# Mutations in a minibinder against an Endozoicomonadaceae ATP-dependent zinc protease

The starting design is a 67-residue minibinder whose two helices lie across strands and loops of an ATP-dependent zinc protease from Endozoicomonadaceae. The target sequence may represent a single domain.

Target: MLCYIGLLLSAATSVATPDPSSSPQTCGGKTIVGPTVYVQIEEANQLYLARTDTGSTNVSLHAWDLQIDNPAKEMRDNLGKIVRFKTANEKGQQVTGRARIVDTVKIRSSNGSERRYVVELTIPYAGGRKVVEANLSEREKMTYPLLLGRNWLAGNYLVDVELPEFKP

Starting design: QQQEAAEERERMFQQMAQQMQLALAYYLQKAESGKEPSEEEEEKMERLMDQMKERFMDQMQRLAEQQ

Helix 1 runs past target Pro164, Phe166 and Tyr38 to the segment from Pro124 to Arg129. Helix 2 covers target Gln40 and Leu47 and makes polar contacts with Glu90, Lys91 and Gln93. All structures and binding outcomes are computed from predicted interfaces, and none is measured. Each variant is compared with the template, the best design up to that point.

## 1. Positions 16 and 18

With lysine in place of Met16 and asparagine in place of Gln18, both in helix 1, predicted affinity decreases. Lys16 keeps methionine's contact with target Phe166 and adds Tyr38, but brings a charge to an aromatic surface. The shorter Asn18 loses the hydrogen bond to the target's Ser23 backbone and only grazes Pro20. Either change could be responsible.

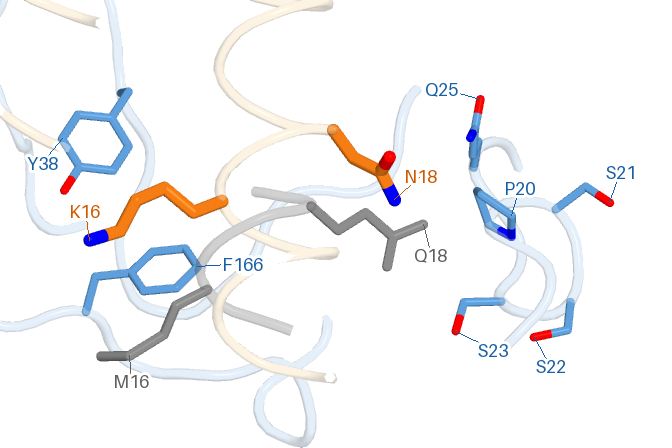
Met16 to lysine and Gln18 to asparagine near target Ser23, Tyr38 and Phe166, with old side chains gray, new ones orange and target residues blue. Each close-up shows one of several predicted models, with close polar atoms joined by dashes; some don't hold up in repeat predictions, and the text doesn't count them.

## 2. Positions 25 and 26

Phenylalanine in place of Ala25 and arginine in place of Tyr26 give a large predicted loss. In the template, these helix 1 residues rest against target Ala126 and against Pro124, Gly127 and Arg129, respectively. The variant cannot be placed reliably, so crowding by phenylalanine and repulsion between the arginines remain conjectures.

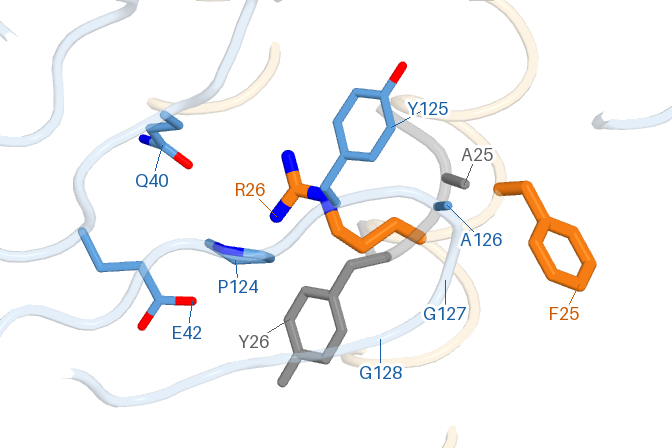
Ala25 to phenylalanine and Tyr26 to arginine, overlaid on the template's pose near target Pro124, Ala126 and Gly127.

## 3. Position 55

Histidine in place of Arg55, in helix 2, is predicted to destabilize the complex. Histidine still lies against target Tyr38 and Lys91 and adds Leu47. However, the salt bridge with target Glu90 becomes a hydrogen bond, and the bond to Gln93 disappears. A shorter, mostly neutral side chain probably suits this site less well.

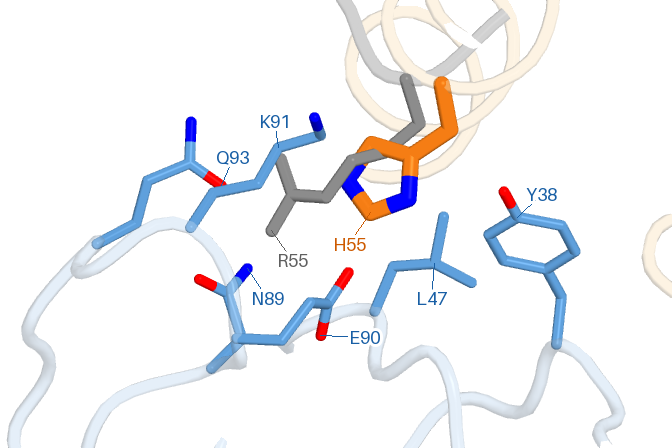
Arg55 to histidine among target Tyr38, Leu47, Glu90, Lys91 and Gln93.

## 4. Positions 48 and 58

Helix 2 takes methionine in place of Leu48 and lysine in place of Asp58, and predicted binding is much weaker. Leu48 had covered target Gln40 and Leu47, while Asp58 formed a salt bridge with target Lys91. Turning that pair into like charges is a plausible cause, but the variant's placement is uncertain and methionine may also contribute.

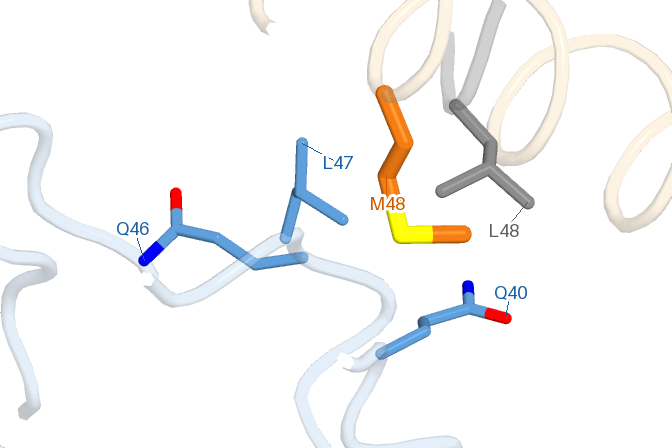
Leu48 to methionine, overlaid on the template's pose beside target Gln40, Gln46 and Leu47.

## 5. Position 22

With glutamine in place of Leu22, in helix 1, predicted affinity increases. Glutamine keeps the contacts with target Tyr125 and Ala126, including the hydrogen bond between backbones at Ala126, and releases Pro24. Binder Gln19 moves from target Phe166 to Val37. A polar side chain may suit this loop edge, although the contacts do not clearly explain the gain. This variant becomes the template.

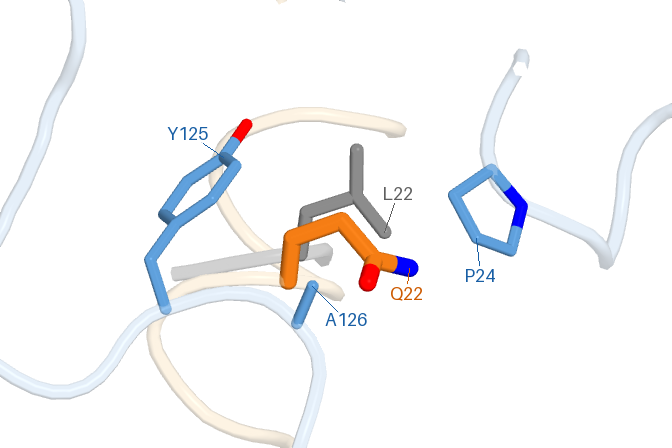
Leu22 to glutamine beside target Pro24, Tyr125 and Ala126.

## 6. Position 23

Leucine in place of Ala23, in helix 1, brings a predicted loss. Alanine only brushes target Tyr38, Val39 and Tyr125, whereas leucine reaches Leu47. The hydrogen bond to target Glu42 passes from binder Tyr27 to Tyr26, suggesting that the extra bulk disturbs the seating of the helix.

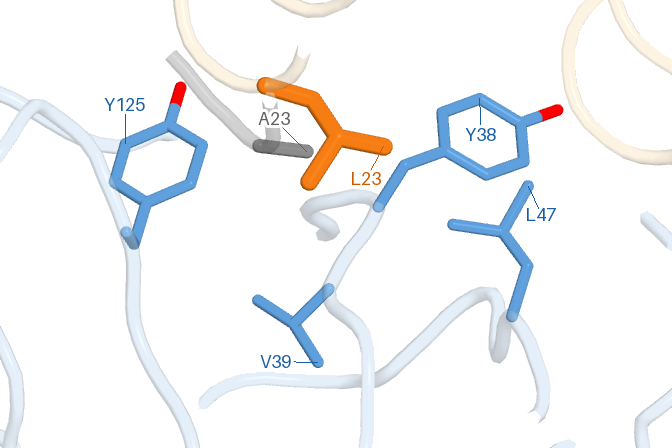
Ala23 to leucine among target Tyr38, Val39, Leu47 and Tyr125.

## 7. Positions 26 and 62

Histidine in place of Tyr26 (helix 1) and lysine in place of Arg62 (helix 2) are predicted to destabilize the complex greatly. His26 fails to hold tyrosine's contacts with target Gly127 and Arg129. The binder moves, and its Ala25 leaves target Ala126. Lys62, like arginine, bonds to the target's Pro168 backbone and sits near the positive Lys91, so position 26 is the likelier cause.

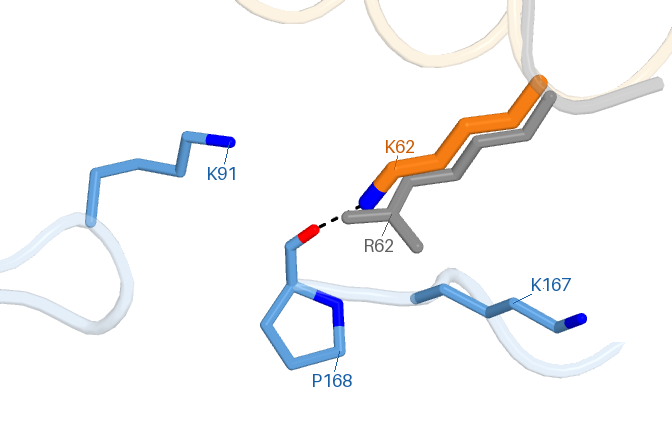
Arg62 to lysine near target Lys91, Lys167 and Pro168.

## 8. Positions 43 and 66

With arginine in place of Glu43 and glutamate in place of Gln66, predicted affinity decreases sharply. Neither helix 2 residue consistently touches the target in the template, and the variant yields no trustworthy binding geometry. The contacts offer no explanation.

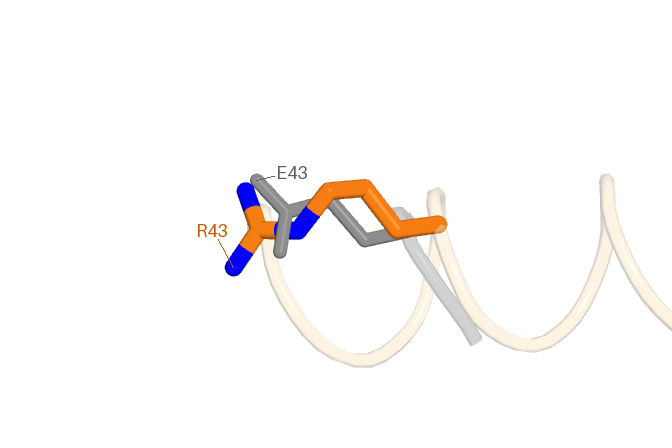
Glu43 to arginine, overlaid on the template's pose, with no target residue near enough to draw.

## 9. Positions 44 and 62

Helix 2 takes leucine in place of Lys44 and lysine in place of Arg62, and predicted binding is stronger. Lys44 touched only target Asn45, while Leu44 also lies against Gln40 and Glu42 and bonds to Gln40 through its backbone. Lys62 stays near target Lys91, keeps the bond to the Pro168 backbone and adds one to that of Lys167. Binder Met20 and Met52 gain target Leu8 and Tyr38, respectively. Closer packing may explain the gain, though neither mutation is isolated. Both enter the template.

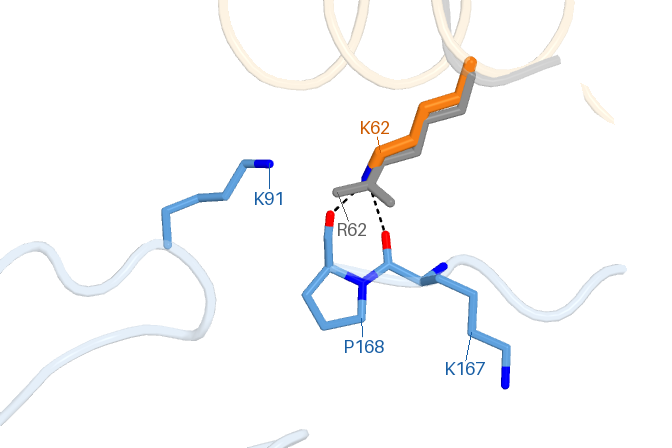
Arg62 to lysine near target Lys91, Lys167 and Pro168, with the earlier binder overlaid on the variant's pose.

## 10. Positions 43 and 54

Glutamine in place of Glu43 and lysine in place of Glu54 produce a large predicted loss. These helix 2 glutamates only skim target Asn45 and Gln93, respectively, and their replacements make no lasting contact. The binder repositions, and its Leu44 leaves target Glu42. The more positive charge may matter, but such faint contacts explain little.

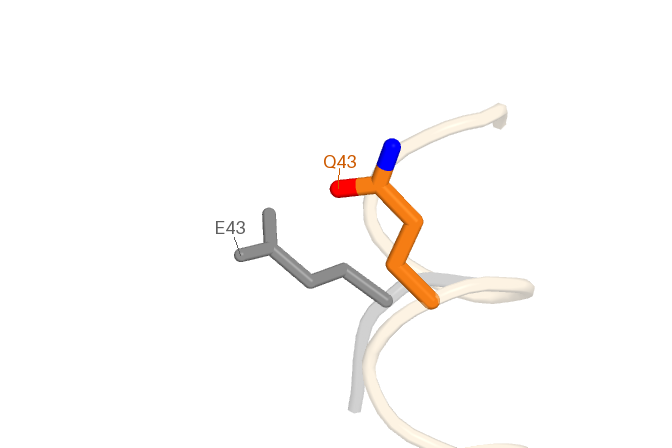
Glu43 to glutamine, with the earlier binder overlaid on the variant's pose and no target residue near enough to draw.

## 11. Position 38

Threonine in place of binder Ser38 leaves predicted affinity essentially unchanged. Neither residue engages the target from this loop between the helices. Binder Phe13 and Met20 lose target Val15 and Leu8 without evident cost, suggesting that those contacts contribute little. Serine is retained.

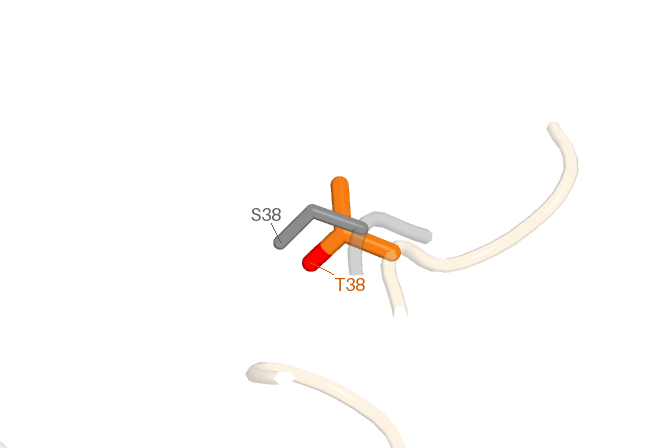
Binder Ser38 to threonine, with no target residue near enough to draw.

## 12. Positions 53 and 55

With arginine in place of Lys53 and phenylalanine in place of Arg55, both in helix 2, predicted binding is far weaker. Lys53 has no regular partner. Arg55 lies along target Tyr38, Leu47 and Lys91, bonds to the Leu47 backbone and pairs with Glu90. Phenylalanine can make neither polar interaction with its side chain, a likely cause, although the variant's position is unresolved.

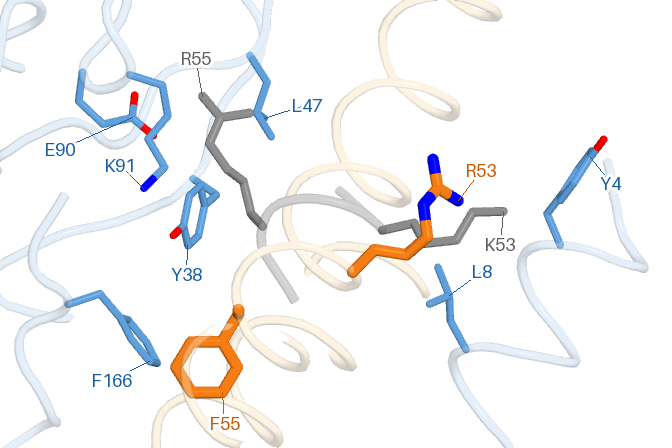
Lys53 to arginine and Arg55 to phenylalanine, overlaid on the template's pose near target Tyr4, Tyr38, Leu47 and Glu90.

## 13. Position 15

Histidine in place of Gln15, in helix 1, makes no appreciable difference to predicted binding. It keeps target Pro164 and Phe166, adds Leu163 and bonds to the Pro164 backbone. Losses elsewhere may offset this, including binder Gln19's bond to the target's Thr36 backbone. The template keeps glutamine.

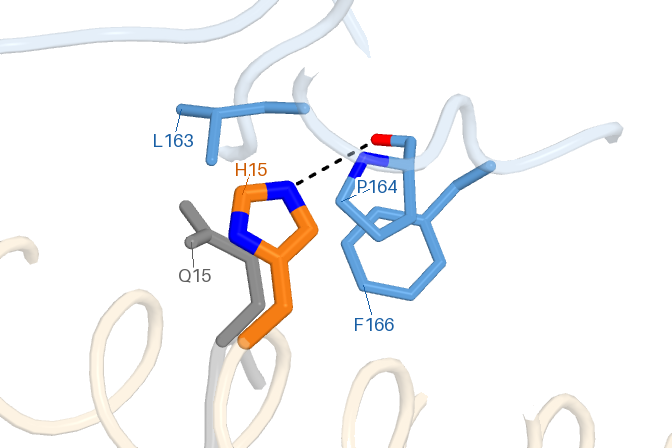
Gln15 to histidine beside target Leu163, Pro164 and Phe166.

## 14. Positions 55 and 66

Histidine in place of Arg55 and glutamate in place of Gln66, both in helix 2, make predicted affinity decrease steeply. His55 preserves the packing but loses the bond to the target's Leu47 backbone and trades the Glu90 salt bridge for a hydrogen bond. Position 66 stays unengaged, and the binder sits differently. The loss is larger than histidine alone caused in the starting design, so Glu66 may contribute indirectly.

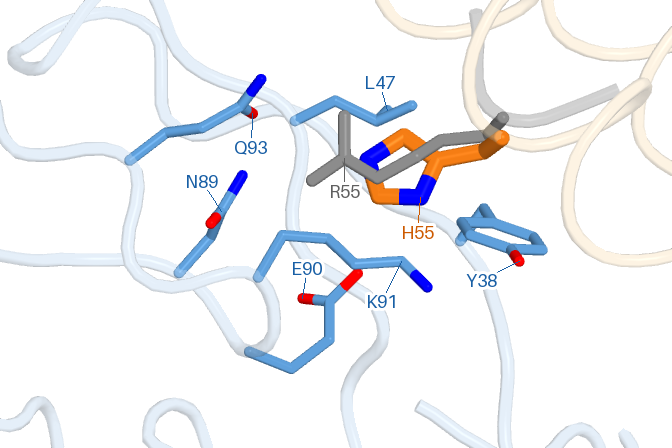
Arg55 to histidine beside target Leu47, Glu90 and Lys91.

## 15. Positions 15 and 55

Histidines in place of Gln15 (helix 1) and Arg55 (helix 2) are predicted to destabilize the complex. His15 again adds target Leu163 and the Pro164 backbone bond, while His55 again forfeits the Glu90 salt bridge and the Leu47 backbone bond. Because His15 alone has little effect, the cost probably arises at position 55.

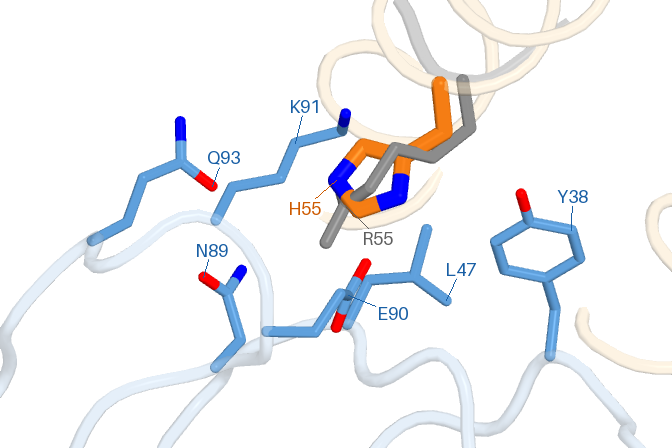
Arg55 to histidine near target Tyr38, Glu90 and Lys91.

## 16. Positions 24 and 55

Tyrosine in place of Leu24 (helix 1) and phenylalanine in place of Arg55 (helix 2) lead to a large predicted loss. Leu24 makes no persistent target contact, whereas Arg55 supplies the salt bridge to target Glu90. No dependable arrangement emerges, as with the earlier Phe55 variant. This implicates phenylalanine without clearing Tyr24.

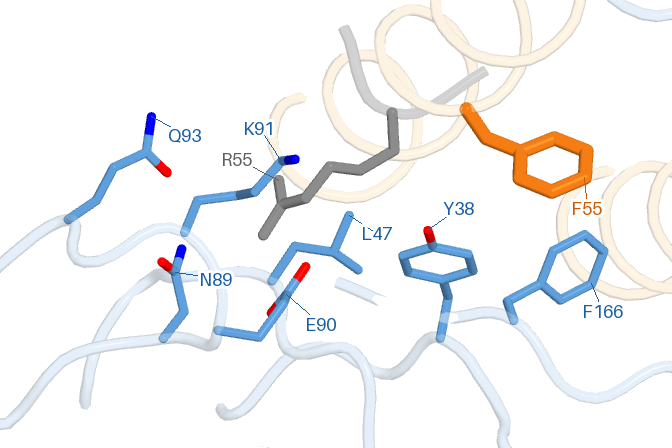
Arg55 to phenylalanine, overlaid on the template's pose among target Tyr38, Leu47, Glu90 and Lys91.

## 17. Positions 15 and 55

With histidine in place of Gln15 and glutamine in place of Arg55, predicted binding is weaker. His15 touches target Leu163, Pro164 and Phe166. Gln55 still lies against target Tyr38, Leu47 and Lys91 but bonds to neither Glu90 nor the Leu47 backbone. Packing alone appears unable to replace arginine's charge and reach.

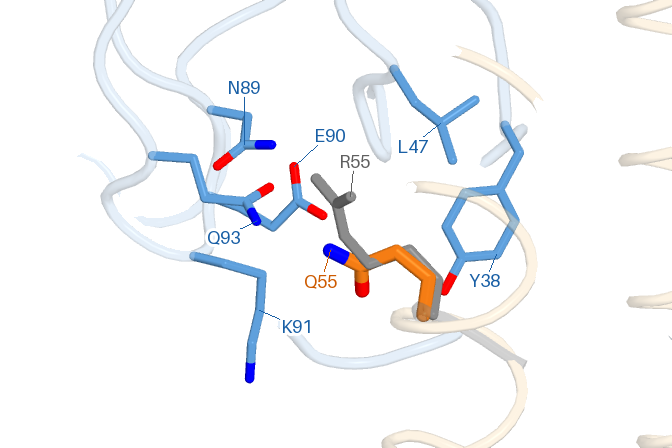
Arg55 to glutamine among target Tyr38, Leu47, Glu90 and Lys91.

## 18. Positions 29 and 55

Isoleucine in place of Gln29 (helix 1) and histidine in place of Arg55 (helix 2) are predicted to destabilize the complex severely. Either residue at position 29 only grazes target Gly127. His55 keeps its packing but makes no bond to target Glu90, and binder Leu44 loses its backbone bond to target Gln40. These polar losses may explain the result, with isoleucine's share unknown.

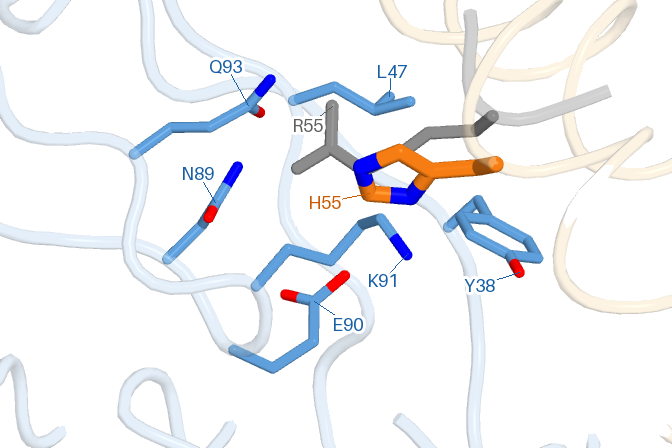
Arg55 to histidine near target Leu47, Glu90 and Gln93.

## 19. Positions 22 and 23

Helix 1 takes leucines in place of Gln22 and Ala23, and predicted affinity decreases markedly. Leu22 regains target Pro24 but loses the backbone bond with Ala126. Leu23 presses against target Tyr38, which alanine only brushed, and binder Gln19 loses its bond to the target's Thr36 backbone. Each leucine was disfavored separately, so both probably contribute.

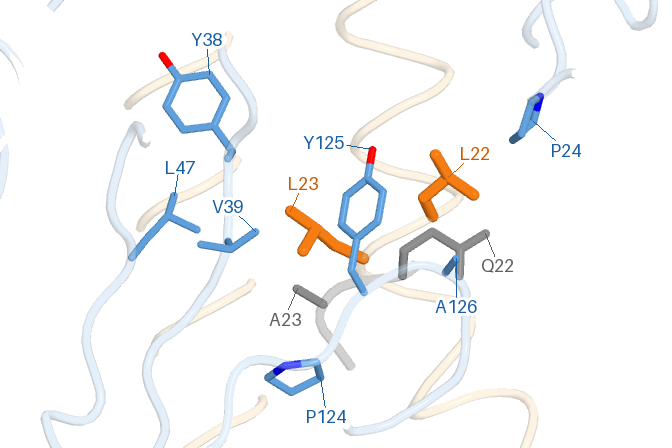
Gln22 and Ala23 to leucine near target Pro24, Tyr38, Tyr125 and Ala126.

## Final design

The best design is variant 9, which carries Gln22, Leu44 and Lys62. Its interface is modelled with confidence, and its predicted binding is much stronger than that of the starting design.

Final sequence: QQQEAAEERERMFQQMAQQMQQALAYYLQKAESGKEPSEEEEELMERLMDQMKERFMDQMQKLAEQQ

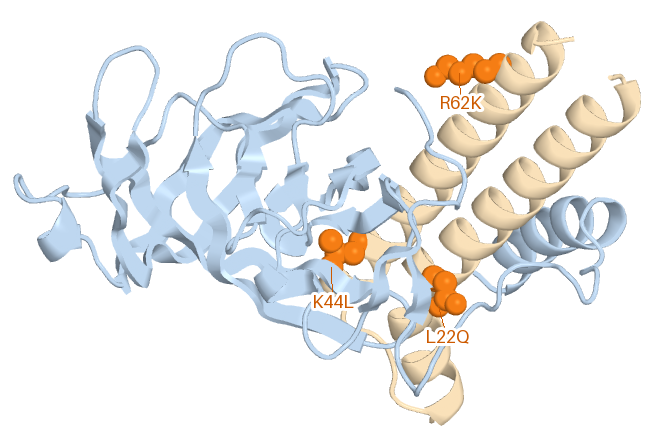
The final complex, with the target pale blue, the binder pale orange and side chains that differ from the start as orange spheres.

## What the predictions favor

On helix 2, the predictions favor a long, positive side chain at position 55, where arginine crosses target Tyr38 and Leu47 to pair with Glu90. Every variant with histidine, glutamine or phenylalanine there shows a predicted loss. Leu44, against target Gln40, Glu42 and Asn45, is favored together with Lys62, which bonds to the target's terminal backbone. Leu48 and an acidic residue at 58, facing target Lys91, appear worth keeping, although they were only changed together.

On helix 1, the predictions favor polar glutamine over leucine at 22, beside target Tyr125 and Ala126, and small alanine at 23. Tyrosine appears to suit 26, against target Gly127 and Arg129, while 15 accepts glutamine or histidine. Binder Met12 and Met16 provide nonpolar cover for target Phe166.

The changes to avoid are loss of the Glu90 salt bridge, bulk at 23 and, less certainly, a positive charge at 58. Charge changes at 43, 54 and 66 also warrant caution, since they accompany large predicted losses despite little direct contact with the target.